# A helical minibinder against a (p)ppGpp synthetase/hydrolase

A tyrosine stood out from a helix at the binding site, with a glutamate to one side and a greasy patch to the other, close to the end of the target chain. The target was bifunctional (p)ppGpp synthetase/guanosine-3',5'-bis(diphosphate) 3'-pyrophosphohydrolase, possibly just one domain of it. All structures and binding effects here were computed, and none was measured.

Target sequence: MYEALFKRIKSTDFPLKCRGMYYFSKGRHAHQERKGSGFPYFVHPRGVAYIVMEHGGSVDQINAALAHDLLEDTETSYLEIMAVGNSEHCADLCTELRNNEILKEEMGKEAYITEKLLKMSEEALLIKLADMVYNSYDQPGEKALNRMYKNVCTLLLKRKLNDKCKELANLVILA

Starting binder, 69 residues: MSIEEKMREQLKELEESLEKFAEKIKELEEQGDEEERAEYIRKFRRLANFYKVMKEMEEELEEKERERQ

This is the structural model for those sequences.
Amino acid sequence: MYEALFKRIKSTDFPLKCRGMYYFSKGRHAHQERKGSGFPYFVHPRGVAYIVMEHGGSVDQINAALAHDLLEDTETSYLEIMAVGNSEHCADLCTELRNNEILKEEMGKEAYITEKLLKMSEEALLIKLADMVYNSYDQPGEKALNRMYKNVCTLLLKRKLNDKCKELANLVILA
Amino acid sequence: MSIEEKMREQLKELEESLEKFAEKIKELEEQGDEEERAEYIRKFRRLANFYKVMKEMEEELEEKERERQ
């Protein structure tokens, strides 16, 4: 199951409208590695975008998943994401997913993440849940898994989830 | 519905799911489907871990309520 998922991710062609963002994100992450595994970092946004696509995400959501770490981890601007995705909405989703490091420090990490998950748009939440699904499959440590489980608990208890988000939440648990 | 009541409903649903997984694992053992059985055991362990996390959150809420009294 685990290896079969990653083979499907690697062999999947994304929609034509997403291929520009695919190669843009791959290039921008080219010198970055995934902690633990040492694989190219791009395997992460690629996998997240695949999960978004598999669960009925729009072109903008697939592109935002491909780009979701570019604002934080690279020298990529909002305008570059907007241009490559040909969409303000795509760039807005990436901005919504971006952490506010000043506010996070002021509130404390747990409180900041909880409030963000509860207030996030449904479109961004789908991408965030796909991110957690990928991380749940990618051999998370005990602390990381427990944090994802607390976040899923919070969502299930305090927020009404649409069917797509419920599917992803269940995958976070069972991955 | 209160957060506490919603949490109790979720925990009950998880308990029922754990029982269903246990029953499925037993059926697969009887059928000799070792590969599928191993997958259900893995999922059962994940679901049990999630259940533990939610129980811990329930205990924290109850402790905070006692502190307010």

The tyrosine was target Y149. The binder's second helix ran across it, with N49, F50 and V53 against the ring, while R42 and R46 hydrogen-bonded to the target nearby. The first helix rested on target L157. Every change below was made to the binder, and each design was compared with its parent, the best design up to that point.

## The edges of the site

The first change, K43→E, replaced a second-helix lysine that grazed target L174. The design was predicted to bind far more weakly, and no reliable complex emerged. So light a contact hardly explained this, though a negative charge may have been unwelcome near the target's C-terminus at A175.

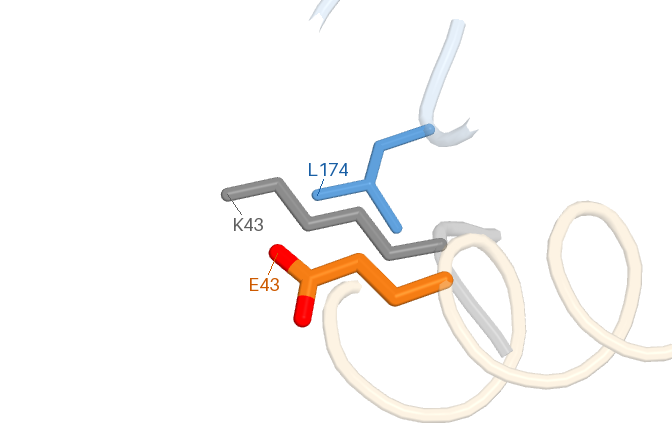
K43→E beside target L174, with the old side chain in gray, the new one in orange and target residues in blue. In every panel, a dashed line is a polar contact in that particular model; the text follows the consensus of the predictions, so the two can differ.

Next came K6→W, Q10→R and L47→F together. K6 had rested on target L157, Q10 had brushed L156 and L157, and L47 had lain against L174. This design ranked far lower, with no dependable placement on the target. Three larger side chains may have crowded the interface, but none could be blamed individually.

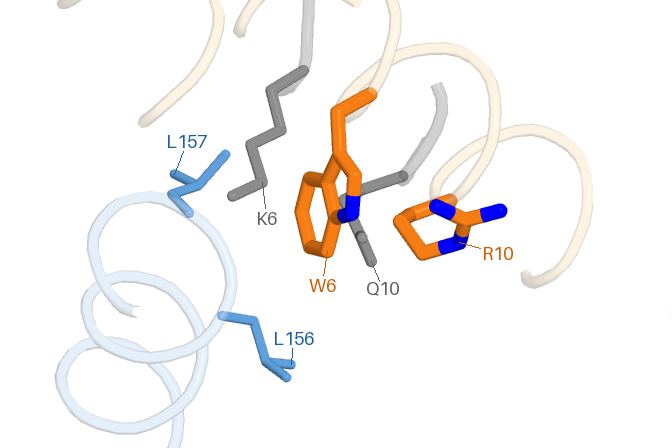
K6→W and Q10→R near target L156 and L157.

K43→F exchanged the lysine at the fringe of target L174 for an aromatic ring. It was predicted to diminish binding greatly, and the binder's position became uncertain. A leucine neighbor was evidently not enough to make a hydrophobic ring suitable here.

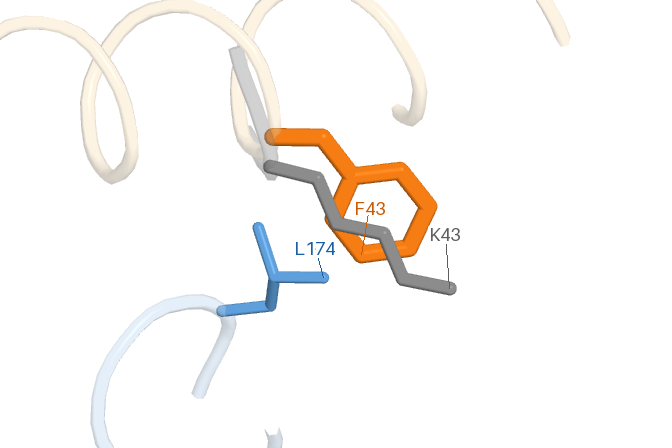
K43→F beside target L174.

## Positions off the interface

E27→K reversed a charge on the first helix, at a residue with no lasting target contact. Predicted binding was about the same. The lysine found no partner either, so its charge probably mattered little.

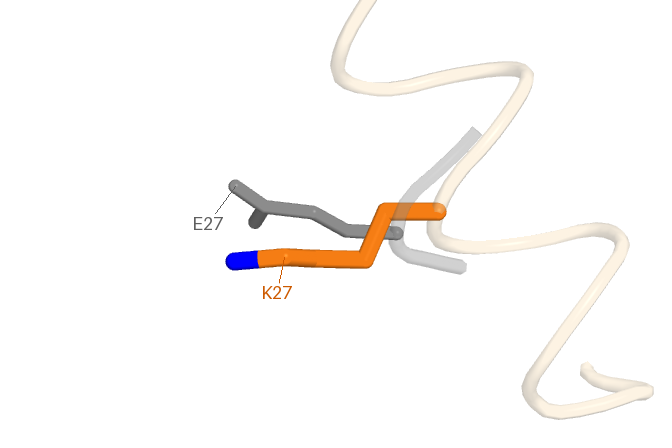
E27→K, with no target residue close enough to draw.

A48→S added a hydroxyl to a second-helix residue that was also clear of the target. The design ranked level with the parent, and the serine made no steady contact. The starting sequence remained the parent.

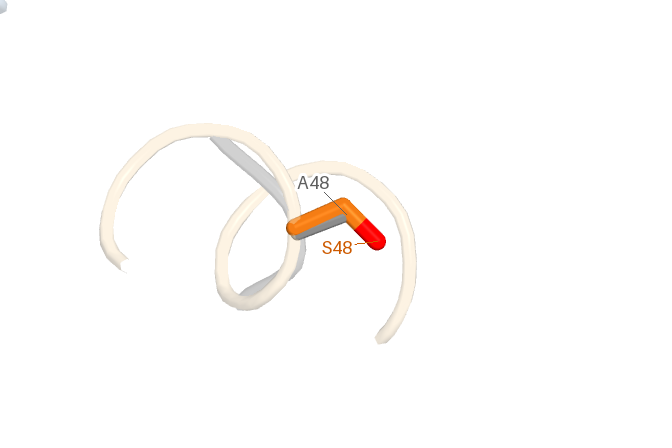
A48→S, with no target residue in range.

## Around Y149 and L174

One design combined I3→E, K43→F and N49→R. I3 had skimmed target L157 and K158, K43 had skimmed L174, and N49 had lain against Y149. It ranked about the same as the parent and was not kept. E3 just reached K158 and F43 just reached L174, while R49 formed a salt bridge with E142 and leaned on L145 and Y149. Since K43→F alone had been so costly, the other changes presumably offset it.

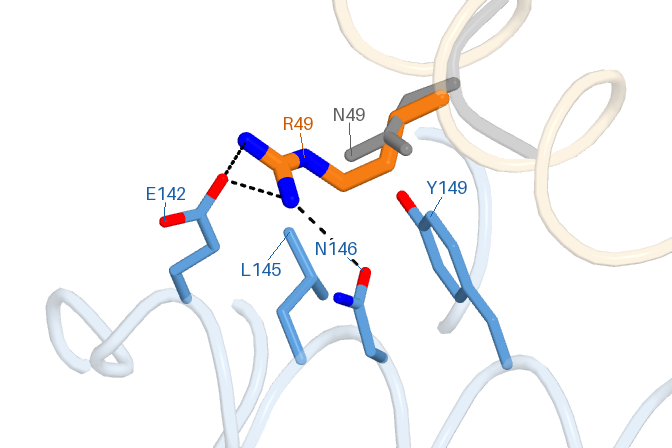
N49→R among target E142, L145, N146 and Y149.

N49→R was then made by itself, replacing the asparagine that touched only target Y149. The design was predicted to bind more tightly and became the parent. The arginine lay along L145 and Y149, paired with E142 and hydrogen-bonded to N146. Binder R46 also gained a hydrogen bond to the backbone of target V172. Arginine probably suited this spot because its long stem could cover nonpolar surface while its charged tip reached a glutamate too distant for asparagine.

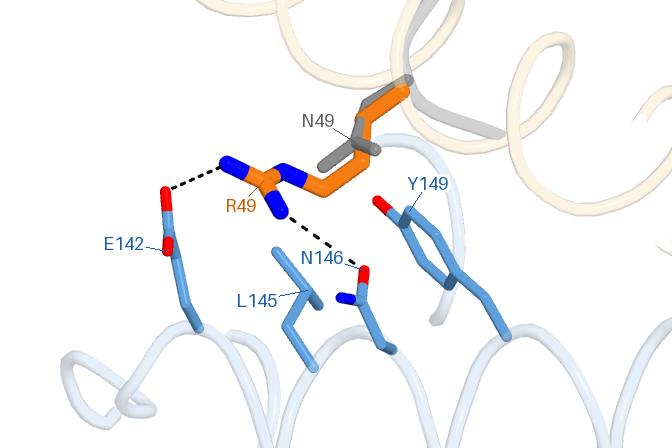
N49→R with target E142, L145, N146 and Y149.

K43→F was repeated on this parent, in which the lysine sat more firmly against target L174. The design ranked lower. The phenylalanine only grazed L174, and R46 lost its bond to V172. The rigid ring seemed to fit this edge less well than a flexible, charged chain.

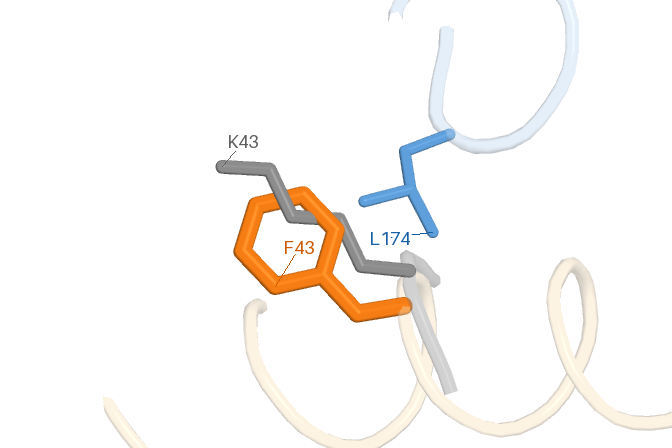
K43→F next to target L174.

## The C153 to K158 stretch

I3→Q, M7→F and M57→P altered residues that had rested on target K158, on L157, and on K150 and C153, respectively. The trio was predicted to bind much more weakly, and no trustworthy complex formed. Proline, which cannot donate a backbone hydrogen bond, may have broken the second helix, although its effect was not isolated.

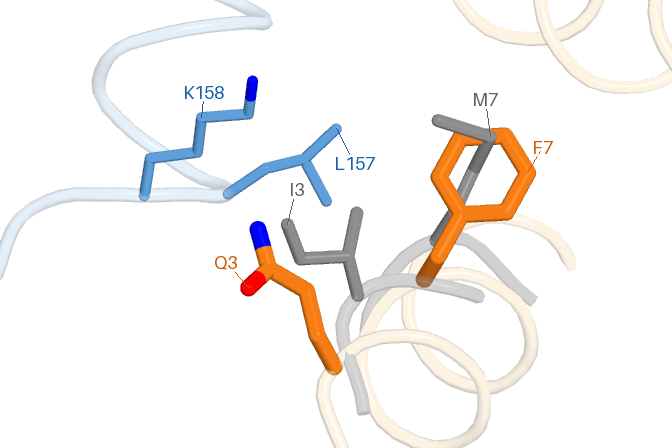
I3→Q and M7→F near target L157 and K158.

Q10→N shortened a side chain that lightly touched target L156 and L157. Predicted binding hardly moved. The asparagine kept both faint contacts, suggesting that little depended on the length of this amide.

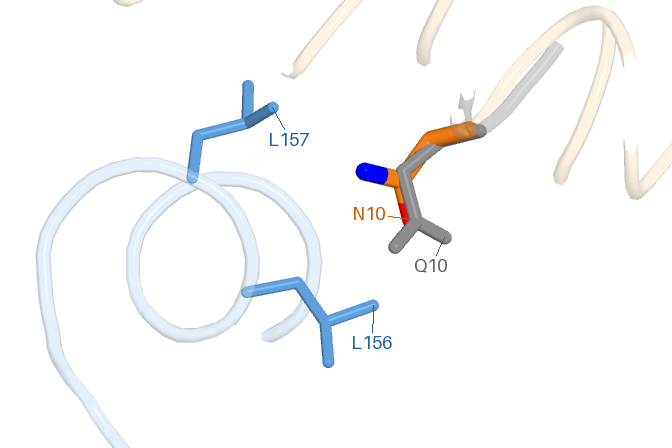
Q10→N beside target L156 and L157.

M57→I put a branched side chain where methionine had met target K150 and C153. The design ranked alongside the parent and was set aside. Isoleucine kept C153 but not K150, and the bond from R46 to V172 disappeared. A shorter hydrophobic residue apparently sufficed.

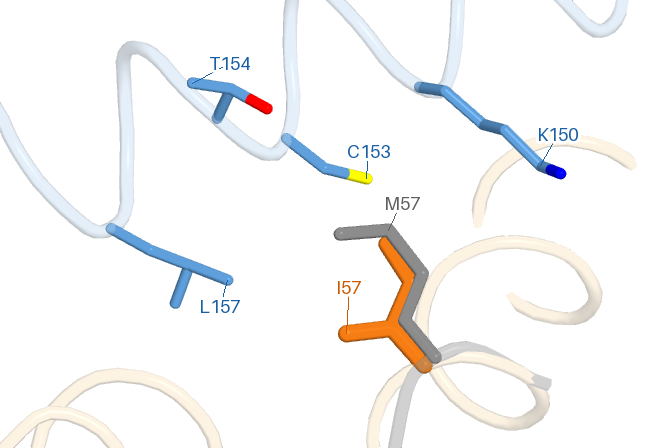
M57→I near target K150, C153, T154 and L157.

## The target's C-terminal end

K43→H swapped the lysine lying on target L174 for a small polar ring. This was predicted to diminish binding. The histidine hydrogen-bonded to the backbone of L174, but binder R42 lost its own bond there, R46 lost V172, and F50 lost L156. The new bond seemed to come at the expense of existing contacts. As with glutamate and phenylalanine, giving up lysine's flexibility and positive charge may have been the underlying cost.

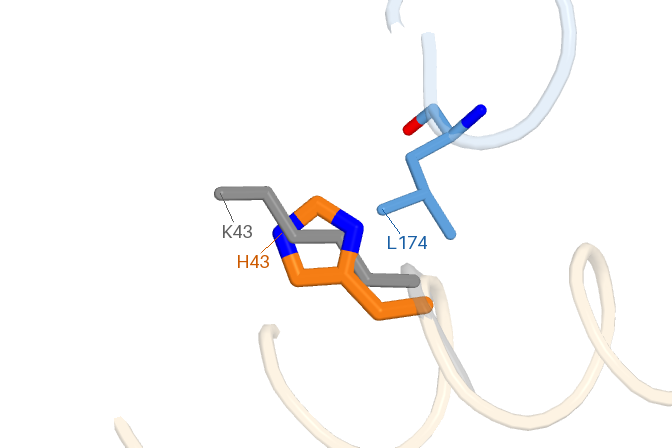
K43→H beside target L174.

R46→W, M54→I and M57→Q followed as a group. R46 had hydrogen-bonded to target S136 and the V172 backbone, and had touched L145, L174 and A175. Both methionines had covered C153, with M57 also reaching K150. The design ranked far below the parent and had no convincing bound arrangement. Tryptophan was unlikely to reproduce arginine's several hydrogen bonds, but the other two changes could also have contributed.

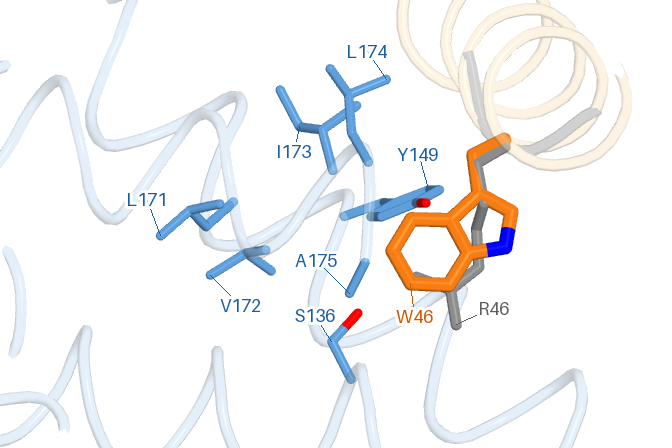
R46→W laid onto the parent's pose, near target S136, Y149 and L171 to A175.

## The hydrophobic patch

F50→P removed the ring that nestled among target Y149, V152, C153, L156 and I173. Predicted binding fell sharply, and the binder could no longer be placed with confidence. Proline probably both vacated the patch and distorted the helix that carried the main contacts.

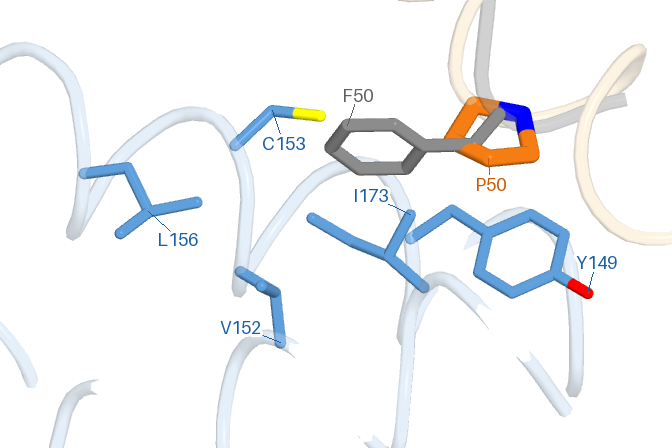
F50→P among target Y149, V152, C153, L156 and I173.

F50→Y added a hydroxyl to the same ring, amid the same target residues. It ranked about even with the parent, which was retained. The tyrosine held Y149, C153 and I173 but gave up V152 and L156. Elsewhere, Q10 gained a hydrogen bond to the L156 backbone, V53 reached N146, and R46 lost V172. The patch appeared to accept either ring, with small adjustments around it.

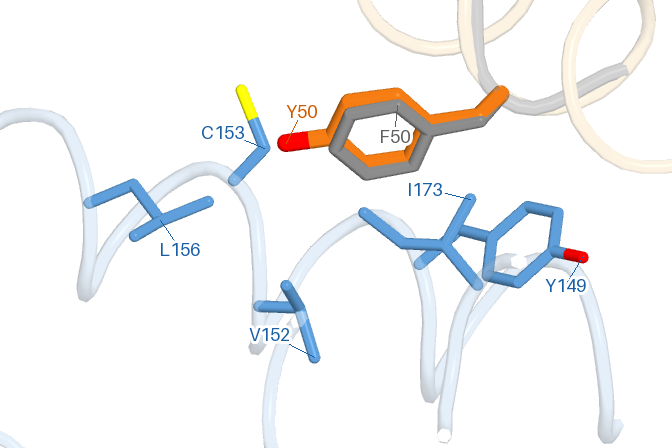
F50→Y among target Y149, V152, C153, L156 and I173.

I3→E, M7→A and M57→I were made together. I3 had rested on target K158, M7 on L157, and M57 on K150 and C153. The combination was predicted to boost binding and became the parent. E3 stayed on K158, A7 on L157 and I57 on C153, while M54 newly reached L157 and R46 lost V172. The smaller alanine may have made room for M54, and glutamate may have complemented the lysine's charge, although no salt bridge appeared. M57→I alone had been neutral, but the gain could not be assigned to any one change.

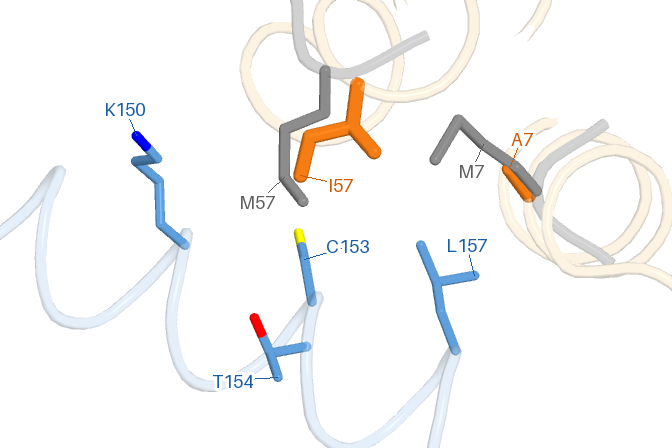
M57→I and M7→A near target K150, C153, T154 and L157.

## The polar contacts from S136 to A175

Q10→Y, R46→W and R49→N made up the next design. Q10 had lain on target L156, and R46 had bonded to S136 and touched L145. R49 had engaged E142, L145, N146 and Y149. The design was predicted to bind far more weakly, with no credible complex. Returning to asparagine undid an earlier gain, and removing both arginines probably stripped away much of the polar anchoring. R46→W was again not tested alone.

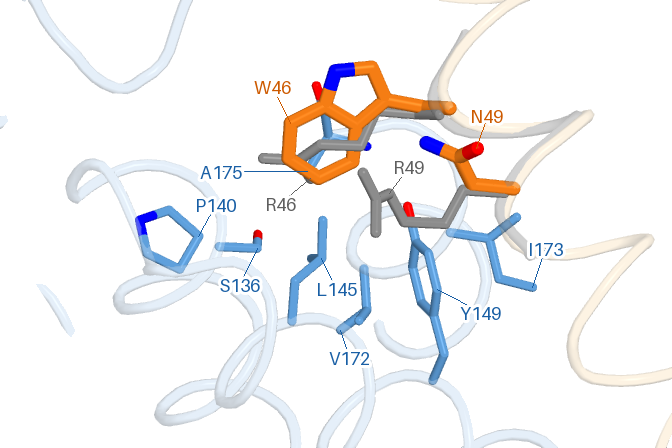
R46→W and R49→N near target S136, P140, L145, Y149, V172, I173 and A175.

R42→N shortened the arginine that hydrogen-bonded to the backbone of target L174 and A175. The design ranked lower, so the parent stood. Asparagine made no lasting contact, probably because it fell short of the chain end. R46 gained backbone bonds to V172 and I173 while leaving L145, which evidently did not compensate.

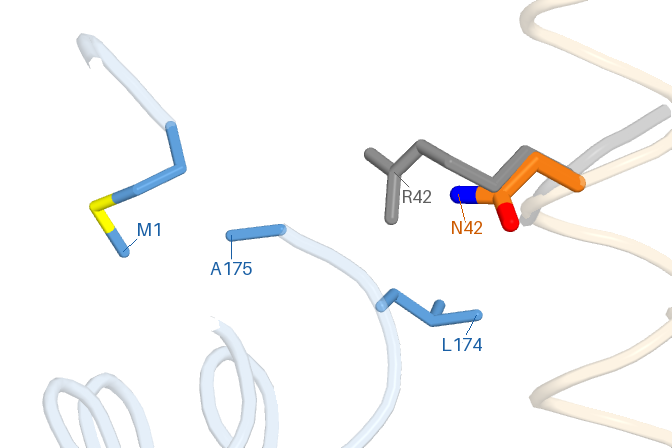
R42→N near target M1, L174 and A175.

## What this target wants

The best design carried I3→E, M7→A, N49→R and M57→I. It ranked far higher than the start, and its interface was predicted with confidence.

Final sequence: MSEEEKAREQLKELEESLEKFAEKIKELEEQGDEEERAEYIRKFRRLARFYKVMKEIEEELEEKERERQ

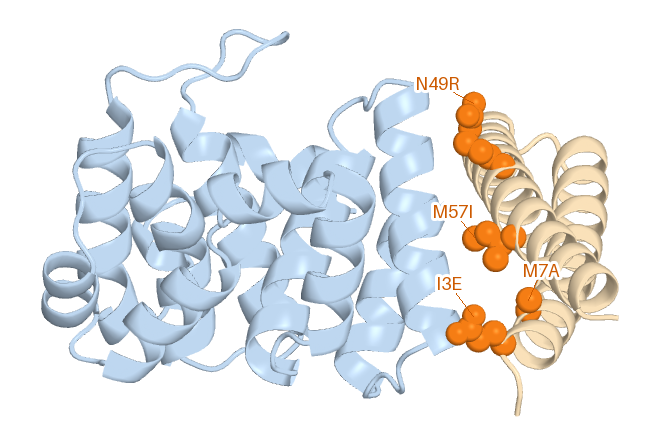
The final complex, with the target in pale blue, the binder in pale orange and side chains that differ from the start as orange spheres.

The predictions favored an unbroken second helix with an aromatic ring at binder position 50, phenylalanine or tyrosine, seated by target Y149, C153 and I173. Hydrophobic residues at 47, 53, 54 and 57 extended that surface. On the first helix, E3 and a small A7 suited the target's K158 and L157 as part of a combination.

They also favored long, positively charged side chains beside that core. Arginine at 49 bridged to target E142 and gave the only gain traced to a single change. Arginine at 42 held the target's terminal backbone, and lysine outranked each replacement tested alone at 43. Arginine at 46, bonded to S136, looked worth keeping, though it was only replaced alongside other changes.

The predictions argued against proline in the contact helix, a ring or an acid at 43, and short amides at 42 or 49. The substitutions tried at 27 and 48, away from the target, made no appreciable difference.